The target was a DUF4440 domain-containing protein from Pseudomonadota, and the binder was a nanobody, a single antibody domain that recognises its partner mainly through three variable loops, CDR1 to CDR3. Every structure and every outcome described here was computed, not measured: they came from a model's judgement of the interface, and no binding was tested in the laboratory. Residues are numbered sequentially along each chain as shown.

Target sequence: MRAIDPLAVHLETLERELLAPSVRKSPRVDQLLAEDFMEFGRSGRVFSKTDIVVALRDEASVAMTATDFRLRMLAPDVALLTYRSCRQTEPALHALRSSIWRREGGQWRLAFHQGTPTLA

Starting nanobody: QVQLQESGGGLVQAGGSLRLSCAASGRISSVDLMGWFRQAPGKEREFVATINWSDGSTYYTDSVKGRFTISRDNAKNTVYLQMNSLKPDDTAVYYCAARVYRRSGGWYILLRSYWGQGTQVTVSS

Modelled complex:
Amino acid sequence: MRAIDPLAVHLETLERELLAPSVRKSPRVDQLLAEDFMEFGRSGRVFSKTDIVVALRDEASVAMTATDFRLRMLAPDVALLTYRSCRQTEPALHALRSSIWRREGGQWRLAFHQGTPTLA
Amino acid sequence: QVQLQESGGGLVQAGGSLRLSCAASGRISSVDLMGWFRQAPGKEREFVATINWSDGSTYYTDSVKGRFTISRDNAKNTVYLQMNSLKPDDTAVYYCAARVYRRSGGWYILLRSYWGQGTQVTVSS
């Protein structure tokens, strides 16, 4: 009878914040990313927290949507969240995404992200 | 298949209290989580609180801990948000939400989200 943890809504909401153009250009990004954050980009480049913060400041403001959320607790303080994103450009760009969220001192922060381009 | 209707919003002075209600109808036996979100003008919709429909466990966003309490009345299929010590920053449209998940191994797969129409809460200084 272990039902889904209400935490699931919180983690999904944090992920959606990071997709919002207004948040992506704000100091909120620094609060949501772990200090050791790492991302594997589409080109195979590894991005640090600093690299991502800089890249987001110059990013075009494009709406992104997220669907097909799945959550798996890997440990009490570690969550794997996966979903499909759609960057609403022409043509629209779809990606499958994975995120590892880690609880640090009572706060959940994103420790790892990878986006994999996919078809609609 | 699930309908949600919020009520209880209004105008209140800072420091005051309000109680929001969300009446659920339809096939509510499938709902796993219910909760509240809010959206202030010009901001993204943000999570406020959730309650697990079956075991009553809760989770709150940090800015409302200690001031807001989410609860459920099983007989009325209603979720409440008791909001105390209200601040002007709590001004927003409050939306009730319901979530349906499927379990597959260790995964929780979000299948459906249902939303109410929203109720305005305005906190004057």
């Amino acid at each position: 009878m272990r039902a889904i943890d209400p935490l699931a809504v919180h983690l999904e909401t944090l992920e959606r914040e990071l997709l919002a153009p207004s948040v992506r250009k704000s100091p909120r990004v620094d609060q949501l990313l772990a200090e050791d954050f790492m991302e594997f980009g589409r080109s195979g480049r590894v991005f640090s927290k600093t690299d991502i913060v800089v890249a987001l400041r110059d990013e075009a403001s494009v709406a992104m949507t997220a669907t097909d959320f799945r959550l798996r607790m890997l440990a009490p303080d570690v969550a794997l969240l996966t979903y499909r994103s759609c960057r609403q450009t022409e043509p629209a760009l779809h990606a499958l995404r994975s995120s590892i969220w880690r609880r640090e001192g009572g706060q959940w922060r994103l420790a790892f992200h990878q986006g994999t381009p996919t078809l609609a | 298949q699930v309908q949600l209707q919020e009520s209880g919003g209004g105008l209140v002075q800072a420091g005051g209290s309000l109680r929001l209600s969300c009446a659920a109808s339809g096939r509510i036996s499938s709902v796993d989580l219910m909760g509240w979100f809010r959206q202030a003008p010009g901001k993204e919709r943000e999570f406020v609180a959730t309650i697990n429909w079956s075991d009553g466990s809760t989770y709150y966003t940090d800015s409302v801990k200690g001031r807001f309490t989410i609860s459920r009345d099983n007989a009325k299929n209603t979720v409440y948000l008791q909001m105390n010590s209200l601040k002007p920053d709590d001004t927003a449209v409050y939306y009730c939400a319901a979530r349906v998940y499927r379990r597959s191994g260790g995964w929780y797969i979000l299948l459906r989200s249902y939303w109410g129409q929203g109720t305005q809460v305005t906190v004057s200084s």

The starting design sat against the target's N-terminal segment and first helix, with CDR3 reaching across to neighbouring strands. On the nanobody, Leu33 in CDR1 lay against the target's Ile4 and Pro6. Framework residues Phe37 and Phe47 covered the target's Val9, and Phe47 also met His10 and Thr13. In CDR2, Thr50 and Asn52 hydrogen-bonded to the backbone of the target's Pro6 and Ile4, while Tyr59 rested on Pro6, Leu7 and His10. In CDR3, Arg99 formed a salt bridge with the target's Glu12, Trp107 filled a patch made by Arg70, Leu71, Arg72, Leu80 and Thr82, and Tyr108 and Leu110 made backbone hydrogen bonds to Leu71 and Phe69. In each round, substitutions were made on the best design so far, the reference, and were kept only if the modelled interaction became stronger.

The first round tested Leu110→Asn in CDR3, and predicted affinity decreased sharply. Leu110 had lain against the target's Phe69 while its backbone hydrogen-bonded to the same residue. Asn110 kept the backbone bond and gained a hydrogen bond to Glu12, but the side-chain contact with Phe69 was gone. A small polar group was probably a poor replacement for a greasy one beside an aromatic ring.

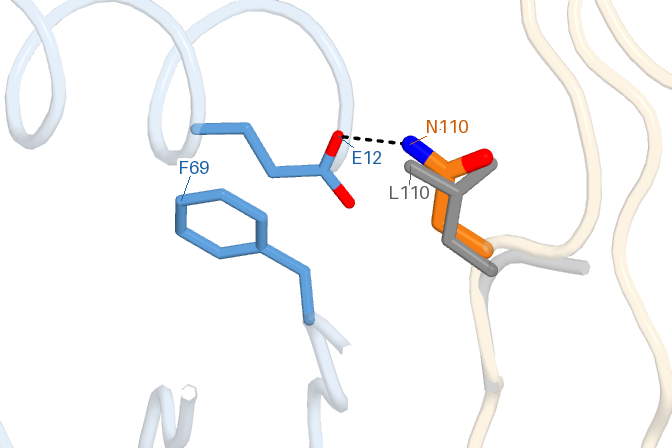
Leu110→Asn near the target's Glu12 and Phe69, with the old side chain in gray, the new one in orange and the target's residues in blue. Only one of the repeated predictions is pictured each time, with dashes for its possible hydrogen bonds; only those that persist from model to model count as bonds in the text.

Next came Tyr59→Met in CDR2, made on the unchanged starting design. The modelled interaction became weaker. Both side chains touched the target's Pro6, Leu7 and His10, so the listed contacts do not explain the drop. They show only that reaching the same neighbours was not enough.

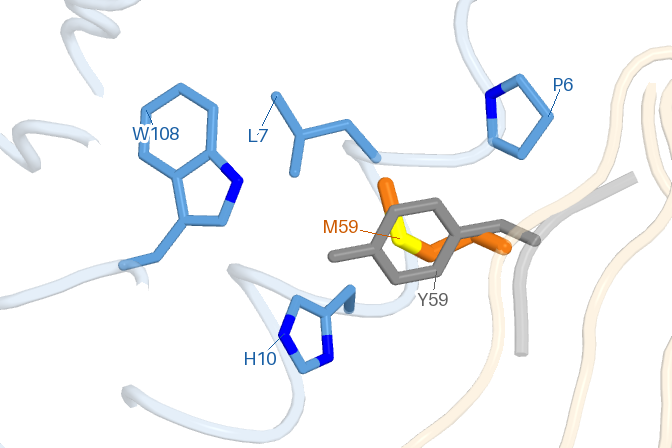
Tyr59→Met beside the target's Pro6, Leu7, His10 and Trp108.

The following round paired Asn52→Arg/Tyr59→Ser, both in CDR2, and predicted affinity decreased. Arg52 still hydrogen-bonded to the target's backbone, now at Ala3 and Ile4, and lay against Ala3 and Pro6. Ser59 kept Pro6 and hydrogen-bonded to His10, but lost Leu7. The smaller serine probably covered less of the surface, though the pair cannot show which substitution did the harm.

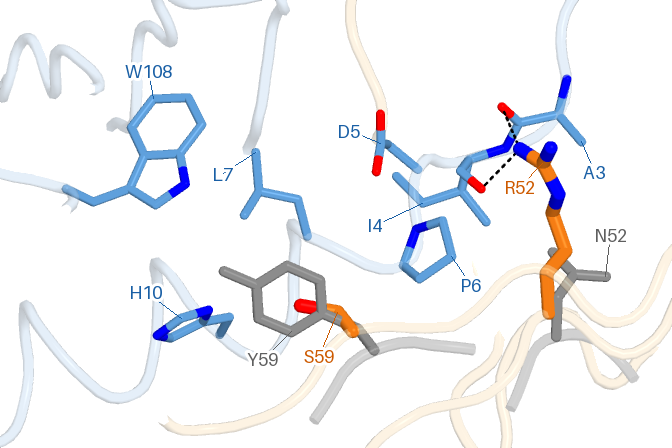
Asn52→Arg/Tyr59→Ser near the target's Ala3, Ile4, Pro6, Leu7 and His10.

Leu33→Phe/Thr50→Ser then changed CDR1 and CDR2 together, and the modelled interaction became much weaker. In the reference, Leu33 touched the target's Ile4 and Pro6, while Thr50 touched Pro6 and Val9 and hydrogen-bonded to the backbone of Pro6. The model did not place the double variant reliably enough to read new contacts, so the cause stays open. Phenylalanine's extra bulk may have been hard to fit.

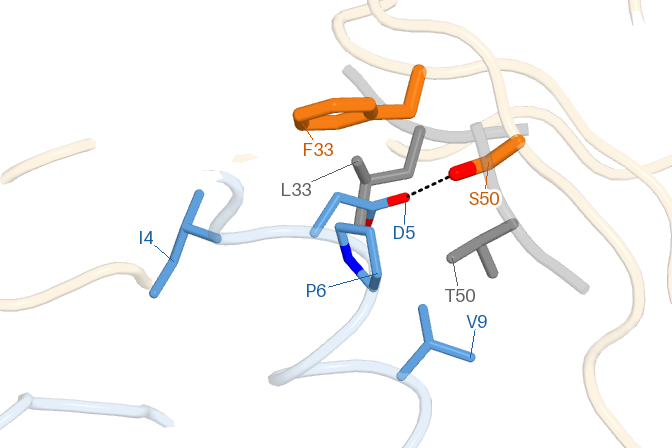
Leu33→Phe/Thr50→Ser near the target's Ile4, Pro6 and Val9.

Position 33 changed again in Leu33→Ile/Tyr59→Ser, and predicted affinity again fell steeply. Ile33 kept the target's Ile4 but exchanged Pro6 for Val9, and Ser59 retained only Pro6. New contacts appeared elsewhere, including one from the nanobody's Tyr101 to Ala8, yet they did not compensate. The loss of tyrosine's broad surface may have contributed, but the two substitutions were not separated.

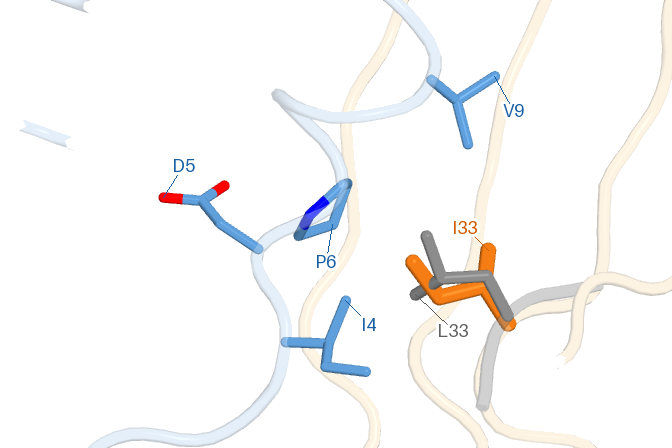
Leu33→Ile near the target's Ile4, Pro6 and Val9.

Asp32→Ile, in CDR1, was tried alone on the same reference, and the modelled interaction weakened greatly. Asp32 had only brushed the target's Ile4, and Ile32 made no steady contact at all. So small a change at the interface does not account for so large a drop.

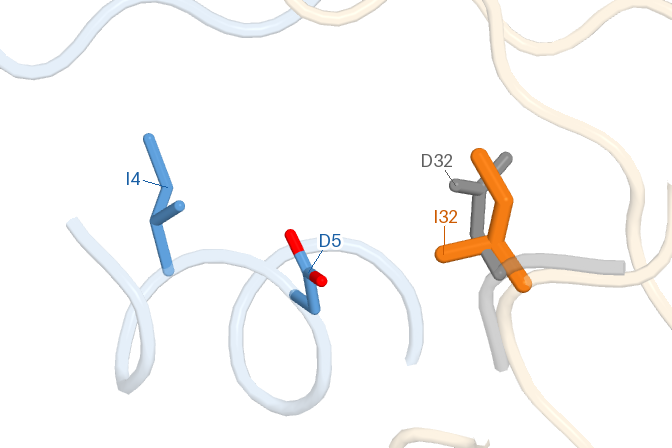
Asp32→Ile near the target's Ile4 and Asp5.

With Leu33→Arg, predicted affinity decreased sharply, even though a salt bridge formed between Arg33 and the target's Asp5. The nanobody shifted on the target. Leu33's contacts with Ile4 and Pro6 disappeared, as did Phe37's with Val9, Phe47's with His10 and Asn52's hydrogen bond to the backbone of Ile4. A long, charged side chain was probably ill suited to this largely nonpolar spot, and one new ion pair did not make up for the losses.

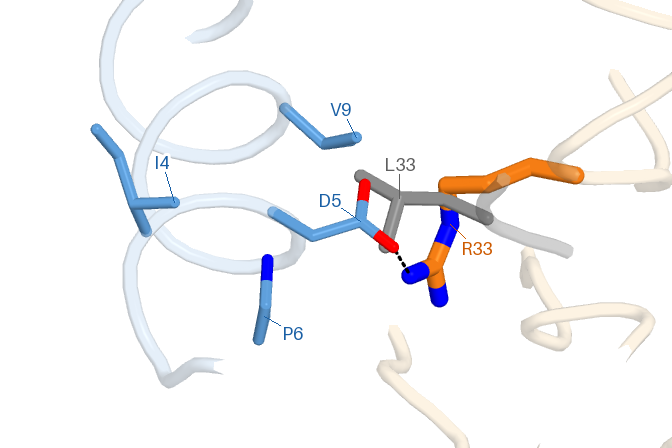
Leu33→Arg near the target's Ile4, Asp5, Pro6 and Val9.

Leu110→Tyr returned to the CDR3 position beside the target's Phe69, and the modelled interaction became weaker. Tyr110 kept both the side-chain contact and the backbone hydrogen bond to Phe69, and the nanobody's Tyr101 gained Ala8. The contacts therefore offer no clear reason; tyrosine's greater size may have fitted less well than leucine.

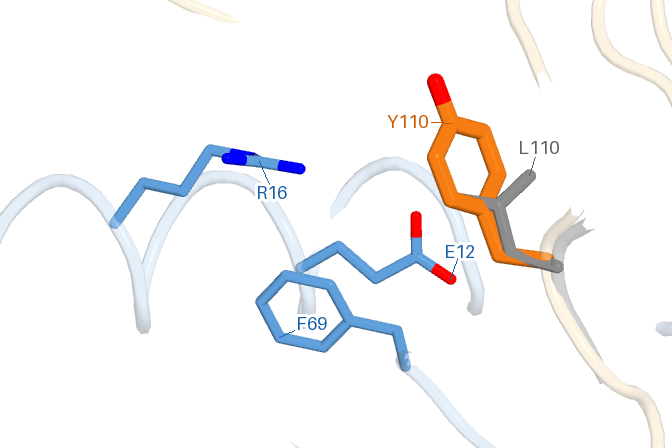
Leu110→Tyr near the target's Glu12, Arg16 and Phe69.

In Trp107→Tyr, one aromatic residue of CDR3 replaced another, and predicted affinity decreased. Trp107 had covered the target's Arg70, Leu71, Arg72, Leu80 and Thr82, whereas Tyr107 reached only Arg72 and Leu80. The smaller ring probably left part of the patch uncovered.

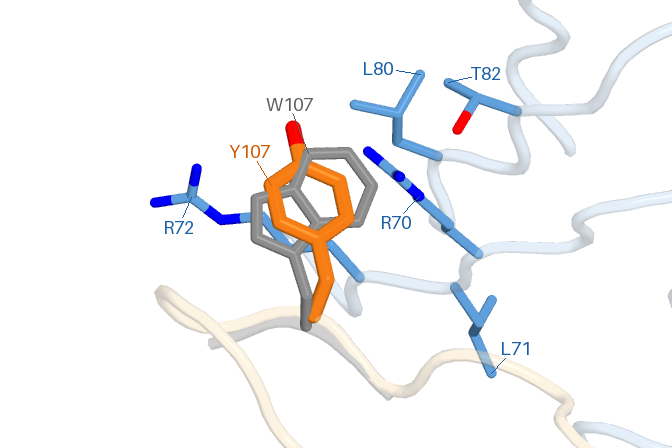
Trp107→Tyr over the target's Arg70, Leu71, Arg72, Leu80 and Thr82.

Leu33→Asp/Thr58→Val combined a CDR1 and a CDR2 substitution, and the modelled interaction became far weaker. Leu33 had touched the target's Ile4 and Pro6; Thr58 had grazed Pro6. The variant's placement was too uncertain to give dependable contacts. A negative charge at the nonpolar position 33 was a likely burden, but the pair does not isolate it.

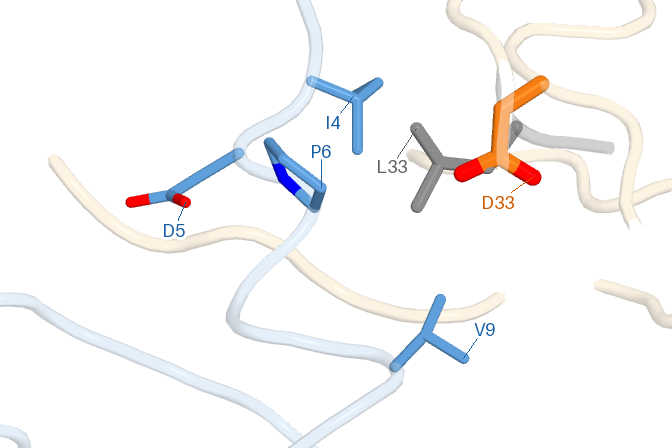
Leu33→Asp near the target's Ile4, Asp5, Pro6 and Val9.

Ser113→Glu, towards the end of CDR3, increased predicted affinity and became part of the reference. Ser113 had made no steady contact with the target; Glu113 formed a salt bridge with Arg16. The nanobody's Tyr101 also gained a hydrogen bond to Glu12, while its Arg99 now lay near the like-charged Arg16. The pairing of opposite charges at position 113 was the likeliest source of the gain.

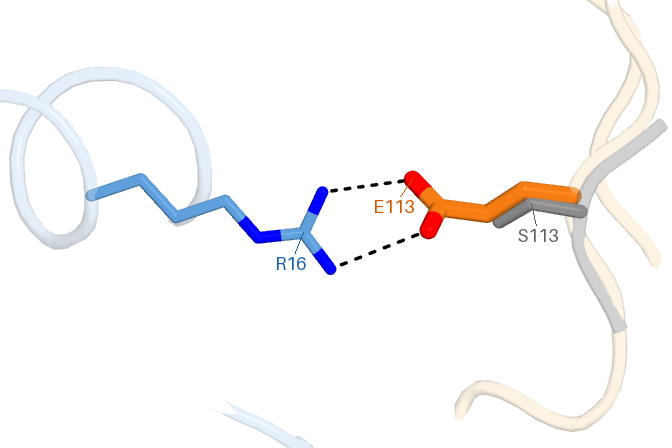
Ser113→Glu facing the target's Arg16.

Trp107→Ala was tested on this new reference, and the modelled interaction became weaker. Alanine only grazed the target's Leu71 and Arg72, where tryptophan had covered five residues, and the nanobody's Glu44 lost its contact with Ala20. The small side chain probably left the patch largely empty.

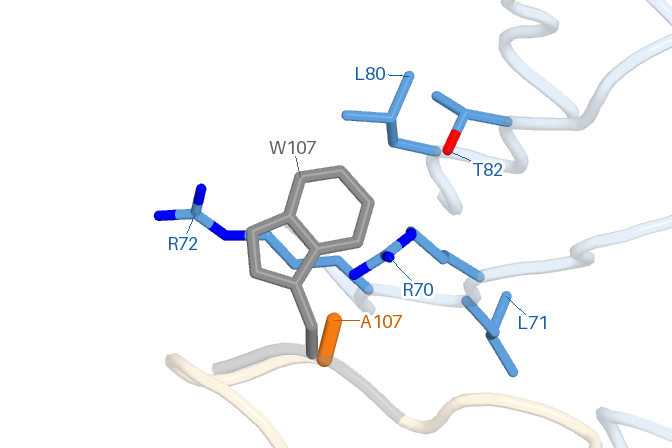
Trp107→Ala over the target's Arg70, Leu71, Arg72, Leu80 and Thr82.

Arg99→Tyr, in CDR3, increased predicted affinity, and it joined Ser113→Glu in the reference. Arg99 had touched the target's Val9 and formed a salt bridge with Glu12, but it also sat near the positive Arg16. Tyr99 kept Val9 and gave up the salt bridge. Elsewhere, the nanobody's Thr50 and Arg103 gained hydrogen bonds to the backbone of Pro6 and Arg2. Removing a positive charge from beside Arg16 may have outweighed the lost ion pair.

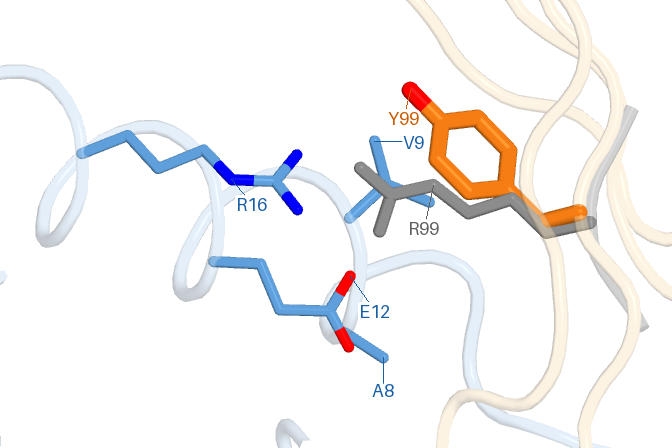
Arg99→Tyr near the target's Ala8, Val9, Glu12 and Arg16.

Two CDR3 tyrosines changed in Tyr101→Met/Tyr108→Asn, and predicted affinity decreased sharply. Met101 kept the target's Ile4 but lost Ala8 and the hydrogen bond to Glu12. Asn108 kept its backbone bond to Leu71 and hydrogen-bonded to the backbone of Asp5, but lost its side-chain contacts with Ile4 and Leu71. The loss of two aromatic surfaces probably mattered, though their shares cannot be told apart.

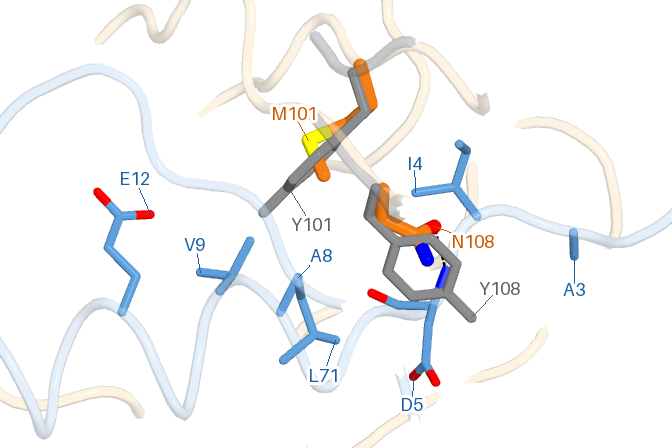
Tyr101→Met/Tyr108→Asn near the target's Ile4, Asp5, Ala8, Glu12 and Leu71.

Gly105→Asn/Tyr108→Trp, also in CDR3, made the modelled interaction stronger, and both substitutions entered the reference. Trp108 met the target's Ala3 and Ile4 and kept the backbone hydrogen bond to Leu71, while giving up side-chain contacts with Asp5 and Leu71. Position 105 only grazed Arg72 before and after. Tryptophan's large aromatic surface may have suited this nonpolar spot, but the two substitutions were never tested apart.

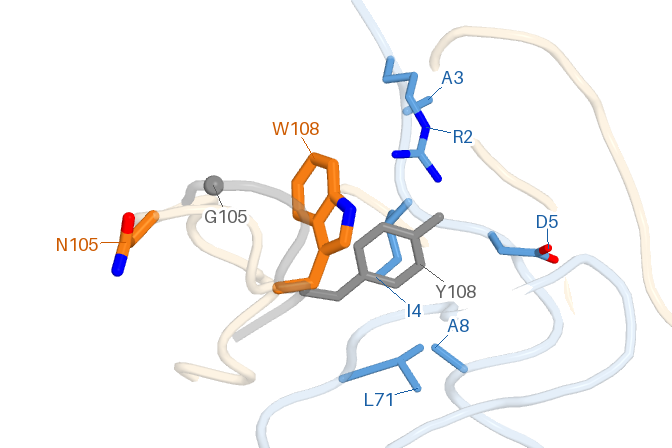
Gly105→Asn/Tyr108→Trp near the target's Ala3, Ile4, Asp5 and Leu71.

Asn52→Tyr, in CDR2, was then made on that reference, and predicted affinity fell steeply. Tyr52 touched the target's Ala3 and Ile4 but lost asparagine's hydrogen bond to the backbone of Ile4. Around it, the nanobody's Thr50 and Ser57 lost contact with Pro6, and Tyr59 exchanged a hydrogen bond to Trp108 for one to His10. The bulkier ring probably disturbed its neighbours.

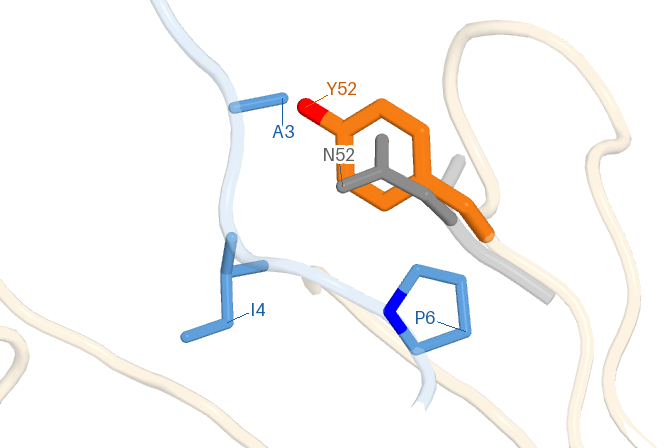
Asn52→Tyr near the target's Ala3, Ile4 and Pro6.

Leu33→Gly/Trp107→Gly stripped the side chains from a CDR1 and a CDR3 position, and the modelled interaction became much weaker. In the reference, Leu33 touched the target's Ile4, Pro6 and Val9, and Trp107 covered its five-residue patch. No reliable placement emerged for the variant. Losing two nonpolar surfaces at once is a plausible cause, with the blame undivided.

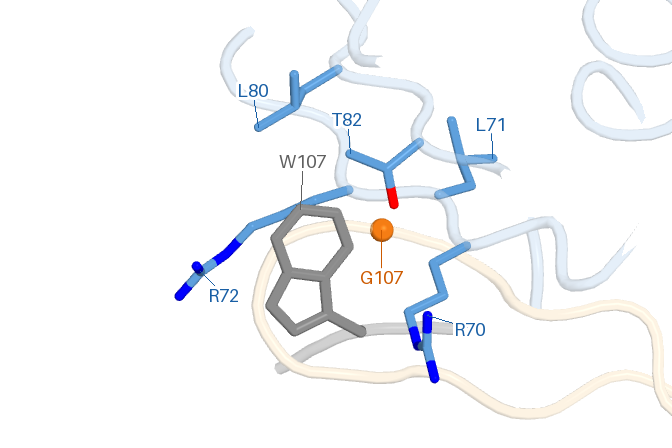
Trp107→Gly, laid onto the earlier design's pose, beside the target's Arg70, Leu71, Arg72, Leu80 and Thr82.

Trp107→Lys, tested alone, decreased predicted affinity sharply, and again the model gave no dependable placement. Tryptophan had lain over a patch that includes the target's Arg70 and Arg72. A positive lysine there would probably be repelled by those arginines and could not replace the aromatic surface.

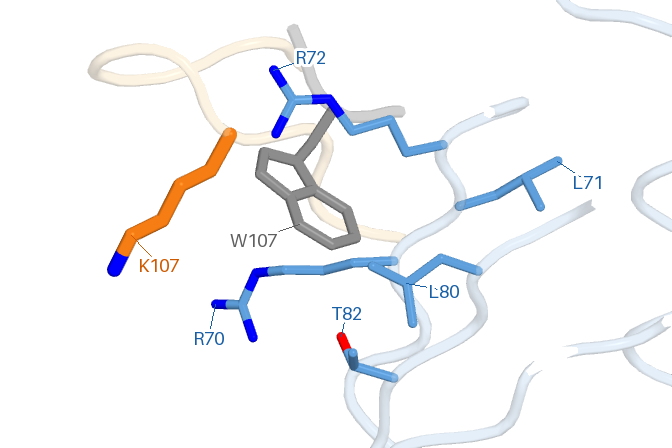
Trp107→Lys, laid onto the earlier design's pose, beside the target's Arg70, Leu71, Arg72, Leu80 and Thr82.

The best design overall was therefore the reference carrying Ser113→Glu, Arg99→Tyr and Gly105→Asn/Tyr108→Trp, with a predicted affinity far above that of the starting nanobody.

Best nanobody: QVQLQESGGGLVQAGGSLRLSCAASGRISSVDLMGWFRQAPGKEREFVATINWSDGSTYYTDSVKGRFTISRDNAKNTVYLQMNSLKPDDTAVYYCAAYVYRRSNGWWILLREYWGQGTQVTVSS

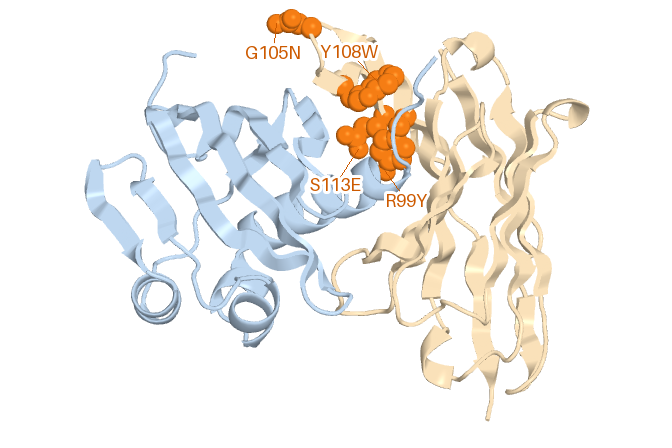
The whole complex, with the target in pale blue, the nanobody in pale orange and the side chains that differ from the start shown as orange spheres.

For this target, the predictions favoured a nanobody with a nonpolar core and well-placed polar contacts around it. Position 107 carried much of the interface and called for tryptophan: tyrosine, alanine and lysine each did worse alone, lysine by the most. Position 33 favoured leucine against the target's Ile4 and Pro6. Arginine failed there on its own; phenylalanine, isoleucine, aspartate and glycine failed only in pairs, so the case against them is weaker. Position 110 favoured leucine beside Phe69, over both asparagine and tyrosine.

In CDR2, position 52 favoured a compact polar residue, asparagine, that could hydrogen-bond to the backbone of Ile4; tyrosine was much worse, and arginine was tested only alongside another change. Position 59 favoured tyrosine over methionine, while serine appeared only in losing pairs. Aspartate was best left at position 32, for reasons the contacts did not reveal.

Near the target's Arg16, the predictions favoured a negative charge at position 113 and an uncharged aromatic residue at 99. Tryptophan at 108 looked promising, though it was tested only with Asn105. The main things to avoid were charge at position 33, small or positively charged side chains at 107, and the assumption that a new salt bridge or hydrogen bond would pay for lost nonpolar contact.